The target is large ribosomal subunit protein uL23 from Desulforapulum autotrophicum.

Target sequence: MREYDIIRRPINTEKTNLQKETDNQITFEVARDANRVDIKNAIEKIFNTRVQAVKTMQVKGKVKQRGRIVGKRRNWKKAIVKLMPGQRIDFFEGV

Starting nanobody, numbered sequentially: EVQLVESGGGLVQPGGSLTLSCAASGFSVSTSEMAWYRQAPGKKRELVAYIRFTGYIKYMDSVKGRFTISRDNAKNSVYLQMNSLRAEDTAVYYCAKDEGYGADPYDPDDYYWGQGTLVTVSS

Structure prediction before any mutation:
Amino acid sequence: MREYDIIRRPINTEKTNLQKETDNQITFEVARDANRVDIKNAIEKIFNTRVQAVKTMQVKGKVKQRGRIVGKRRNWKKAIVKLMPGQRIDFFEGV
Amino acid sequence: EVQLVESGGGLVQPGGSLTLSCAASGFSVSTSEMAWYRQAPGKKRELVAYIRFTGYIKYMDSVKGRFTISRDNAKNSVYLQMNSLRAEDTAVYYCAKDEGYGADPYDPDDYYWGQGTLVTVSS
């Protein structure tokens, strides 16, 4: 199921929850190599819904330190997904 | 705080089976990327399998078809069913949870670890 590989996890913050409530937009971490079409198709298949638009952005990875070695987690991609009017996504049944 | 407690390790003959369990607390397994890693003596820790919140599962090639990762969201637990065990599977097995967004399951430094449970496959 390649679609499930593209969508990694939902992003739940005060800002993203507001976007969900006001604009029917849900935000996910997605595969770095996924394009907007890949993401739209994945969301529609996984959640049985209709997607109006997808916006993607690269997010800078977290700096981390282990002992004397300083590294950086890889940059990651976030996608803001706007659903068609009347559509929603419910995560509590996604097991 | 994140806690992971592995159990179910032991001594088993080649061809045998074993089920590992991981009890999680301080977070929900249902919205996390969970993994099993193993470390054989003198070797670096390596990914065995991971499961994403969507139910997507990936196995390393050497265990594919023999091992099954699963989770029970109600018990906040993750499992590794190991079948057709081989001597090369001997290792300490660790349950792991991602450290947050951008975590790479192929980078064990991006994960929180349990204490591990020893699996020995020997005649």

All structures and binding outcomes here are a computer model's predictions, not measurements.

## Candidate 1

Q: Is Y56L, in CDR2, predicted to let the binder engage the target more strongly?

A: No, about as strongly. Leucine rests against target Y4 and D5 just as tyrosine does, suggesting that the aromatic ring is dispensable. The starting sequence remains the working design.

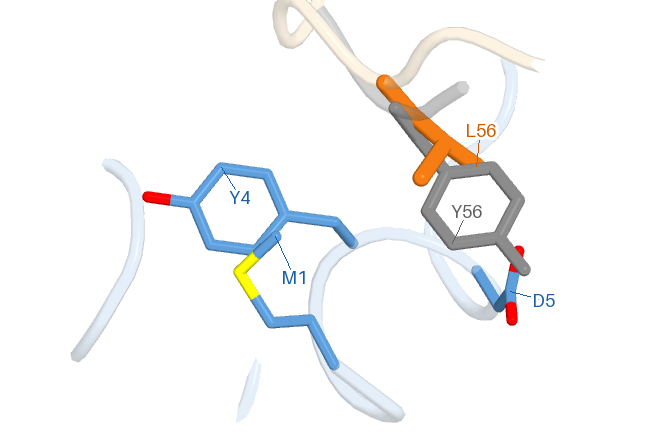
Y56L beside target M1, Y4 and D5, with the old side chain gray, the new one orange and target residues blue. Each close-up shows one of several predicted models, with close polar atoms joined by dashes; some don't hold up in repeat predictions, and the text doesn't count them.

## Candidate 2

Q: Does Y101P, in CDR3, enhance predicted affinity over the working design?

A: Yes, greatly. Tyrosine touches target R9, I11, E29 and W76 and makes a backbone hydrogen bond to R73; proline keeps only I11 and W76. Elsewhere, binder A103 gains a backbone bond to target R9, and binder D104 a salt bridge to target R74. Proline's rigidity may favor a loop shape that outweighs the lost contacts. Y101P is carried forward.

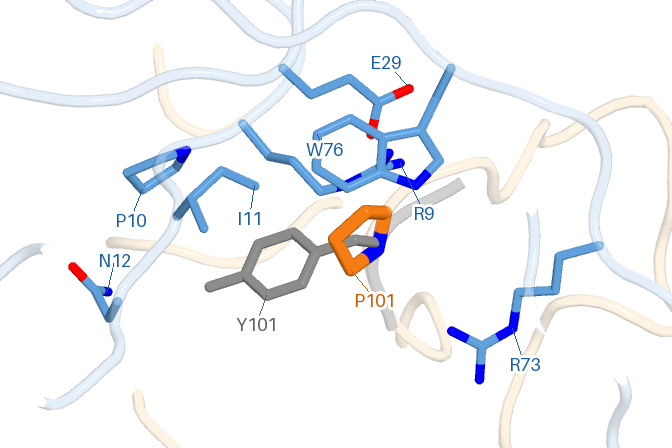
Y101P with target R9, I11, E29, R73 and W76.

## Candidate 3

Q: In what direction, if any, would G100E in CDR3 move predicted binding?

A: Downward. Glutamate forms a salt bridge with target K62, but the backbone bonds from binder positions 100 and 103 to target R9 disappear. Glycine may allow a conformation worth more than the added charge pair.

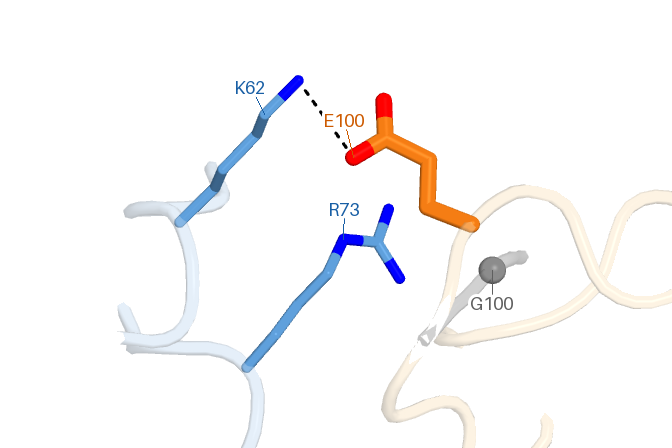
G100E with target K62 and R73.

## Candidate 4

Q: Is F53L, in CDR2, a predicted improvement over the working design?

A: No, it is a step backward. Phenylalanine nestles among target I7, R8, R9, P10, F28, F47 and F91. Leucine no longer reaches I7, F28 or F47, and probably underfills this largely hydrophobic pocket.

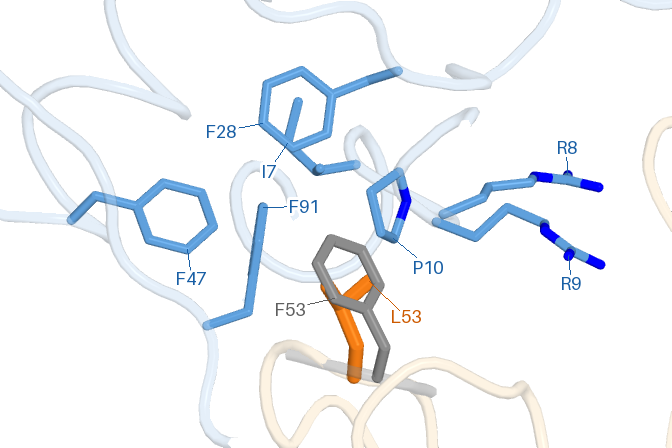
F53L among target I7, R8, R9, P10, F28, F47 and F91.

## Candidate 5

Q: Will G100Q and Y112V, both in CDR3, make the modelled binder engage more strongly?

A: No, less strongly. Glutamine lies against target R73 but gives up glycine's backbone bond to target R9, and binder E99 loses its salt bridge to R73. Position 112 has no lasting target contact either way, so G100Q is the likelier cause, though it is not isolated.

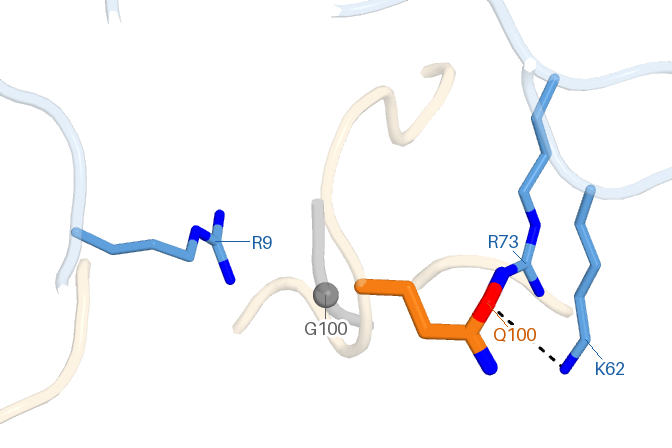
G100Q with target R9, K62 and R73.

## Candidate 6

Q: Does G100N with P101Y show enhanced computed affinity?

A: No, sharply diminished. Asparagine keeps the backbone bond to target R9, and tyrosine regains contact with target R9 and E29, although binder A103 loses its bond to R9. Undoing the favorable proline plausibly explains much of the drop; asparagine's share is unknown.

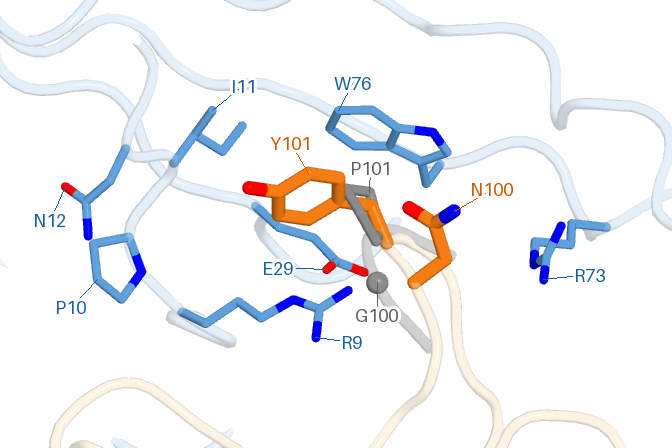
P101Y and G100N with target R9, I11, E29, R73 and W76.

## Candidate 7

Q: Which way, if any, would F53Y in CDR2 with A103Y in CDR3 move predicted binding?

A: Far downward. Beforehand, binder F53 fills its pocket and the A103 backbone bonds to target R9. The variant cannot be placed reliably, so no new contacts explain the loss. A buried hydroxyl at 53 or crowding at 103 could each contribute.

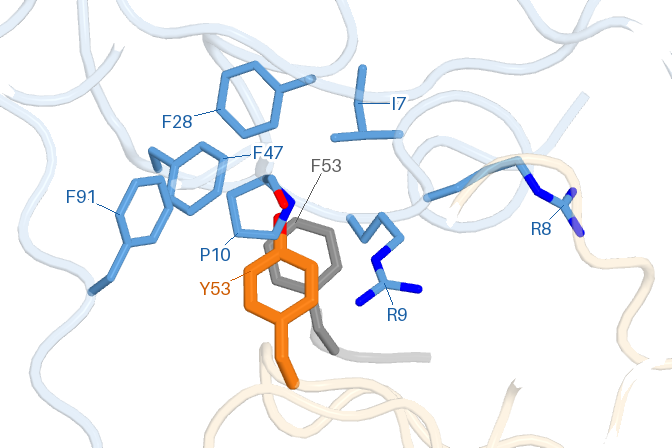
F53Y with target I7, P10, F28, F47 and F91.

## Candidate 8

Q: Is D98N, in CDR3, expected to improve on the working design?

A: No, it is on par. A salt bridge to target R9 becomes a hydrogen bond to the same residue, suggesting that a neutral polar partner suffices. The working design keeps D98.

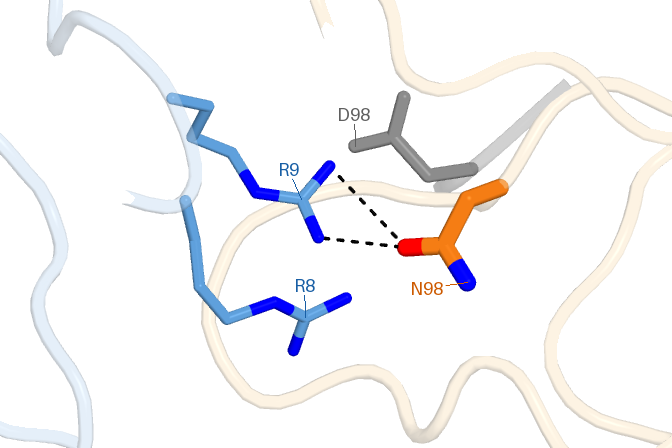
D98N with target R8 and R9.

## Candidate 9

Q: Is G100I predicted to strengthen the binder's hold?

A: No, it weakens it greatly. Glycine's backbone bonds to target R9, whereas the isoleucine variant yields no trustworthy bound structure to compare. Every candidate replacing G100 fares worse, consistent with a loop that needs glycine's small size or backbone freedom.

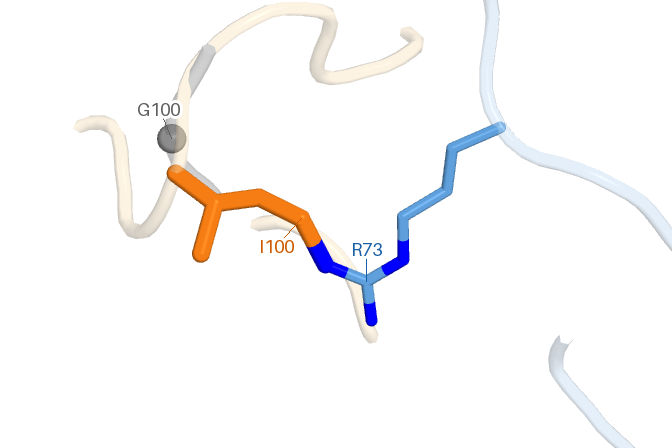
G100I with target R73.

## Candidate 10

Q: Does Y112F enhance modelled affinity?

A: No, it is comparable. Neither ring keeps a stable contact with the target, so removing the hydroxyl probably matters little. Y112 stays.

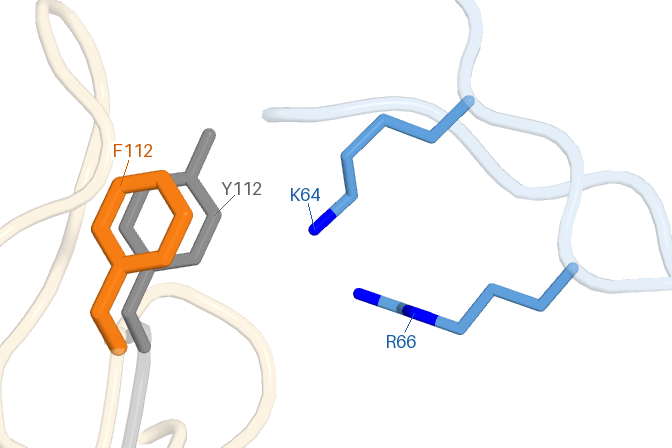
Y112F with target K64 and R66.

## Candidate 11

Q: In what direction, if any, would S30G in CDR1 shift computed binding?

A: It stays put. Serine only grazes target F92, and glycine makes no consistent contact, so there seems little to lose. The replacement is not kept.

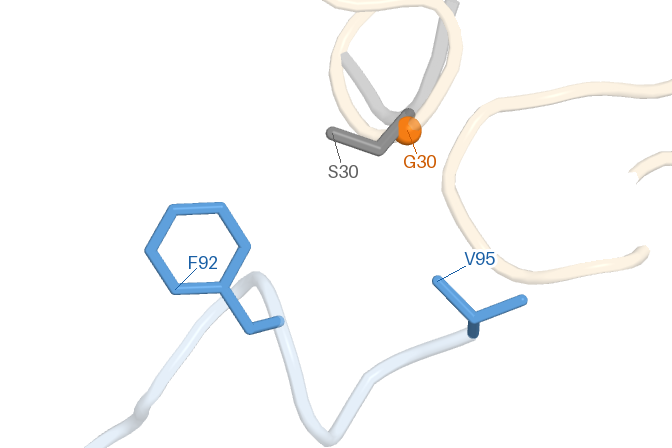
S30G with target F92 and V95.

## Candidate 12

Q: Is E33L, in CDR1, an improvement in predicted binding?

A: Yes, an improvement. Glutamate's salt bridge to target R9 gives way to a glancing leucine contact, which alone does not explain the gain. Binder T54 and Y56 add contacts with target Y4 and D5, respectively, so CDR2 may settle better. E33L joins the working design.

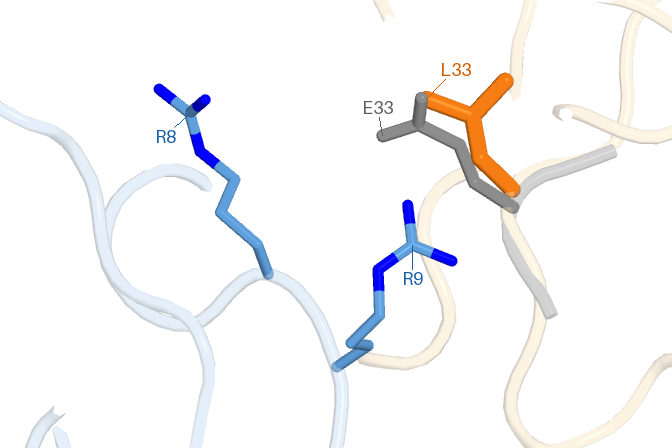
E33L with target R8 and R9.

## Candidate 13

Q: Will S30Y and T31I, both in CDR1, let the modelled binder engage more strongly?

A: Yes, more strongly. Position 30 extends its contact from target F92 to F91 as well, while position 31 keeps target P10 and adds V95. The larger side chains probably cover more hydrophobic surface. Binder D104, D107 and D110 also gain salt bridges to target R74. Both replacements are carried forward, their separate contributions unknown.

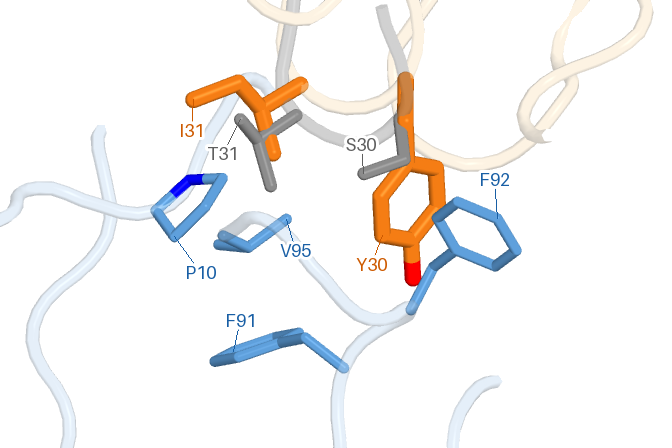
T31I and S30Y with target P10, F91, F92 and V95.

## Candidate 14

Q: Does R52K in CDR2 with D98E in CDR3 enhance predicted affinity?

A: No, it is greatly diminished. Their respective salt bridges to target D5 and R9 survive, but lysine loses arginine's packing against target R8. It bonds to the backbone of target Y4, while binder T54 stops doing so. Shape appears to matter beyond charge, though either replacement could be responsible.

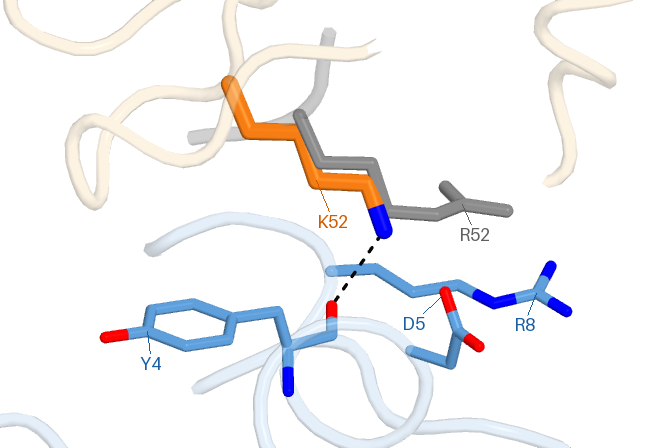
R52K with target Y4, D5 and R8.

## Candidate 15

Q: Which way, if any, would Y30S with R52L move modelled binding?

A: Steeply downward. Serine loses target F91 and only brushes F92. Leucine forfeits the salt bridge to target D5 and merely skims Y4, D5, I7 and R8. Both sites lose contacts, so neither replacement takes the blame alone.

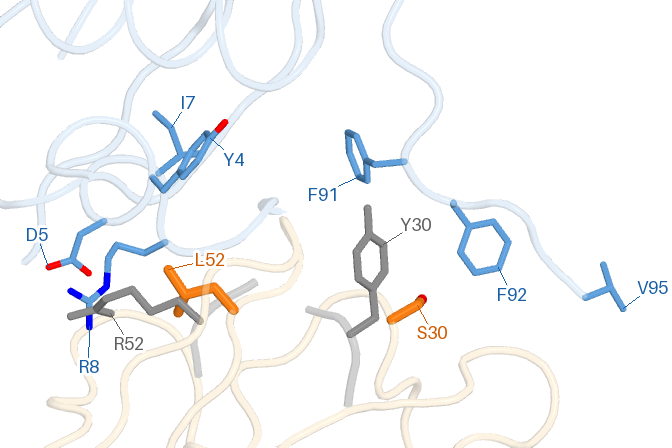
R52L and Y30S with target Y4, D5, R8, F91 and F92.

## Candidate 16

Q: Is E99L, in CDR3, a predicted improvement over the working design?

A: No, it is about level. Leucine retains the backbone bond to target R73 but drops salt bridges to K64, R66 and R73. Those charge pairs may barely repay the cost of shedding water. E99 stays.

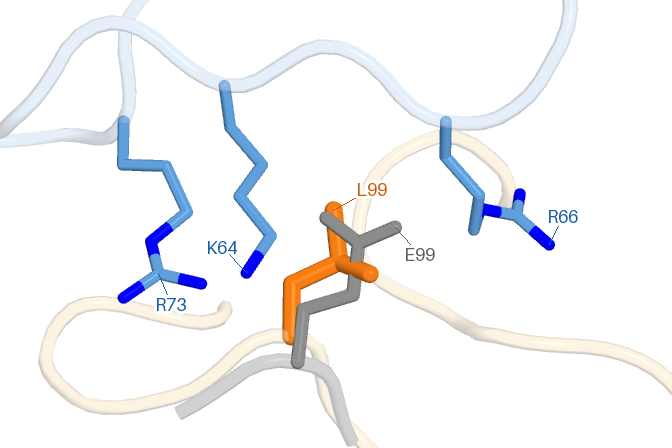
E99L with target K64, R66 and R73.

## What the target wants

The best design carries S30Y, T31I, E33L and Y101P. It is predicted to bind far better than the start, with a confidently modelled interface.

Its sequence: EVQLVESGGGLVQPGGSLTLSCAASGFSVYISLMAWYRQAPGKKRELVAYIRFTGYIKYMDSVKGRFTISRDNAKNSVYLQMNSLRAEDTAVYYCAKDEGPGADPYDPDDYYWGQGTLVTVSS

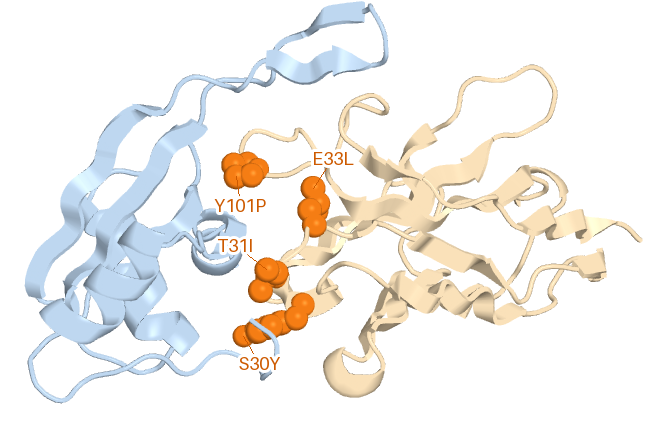
The final complex, with the target pale blue, the binder pale orange and side chains that differ from the start as orange spheres.

The predictions favor phenylalanine at binder position 53, filling the pocket lined by target I7, F28, F47 and F91, and large hydrophobic side chains at 30 and 31, together covering target P10, F91, F92 and V95. Leucine is preferred to glutamate at binder position 33. Binder R52, against target D5 and R8, seems worth keeping, although it is only ever replaced in pairs.

In CDR3, the predictions favor G100 followed by P101, and accept aspartate or asparagine at 98, facing target R9. The loop's acidic residues complement target K64, R66, R73 and R74, but more salt bridges do not reliably mean stronger computed binding. Binder positions 56, 99 and 112 tolerate the single replacements tried. The predictions argue against adding a side chain at 100, returning to tyrosine at 101 or shrinking F53.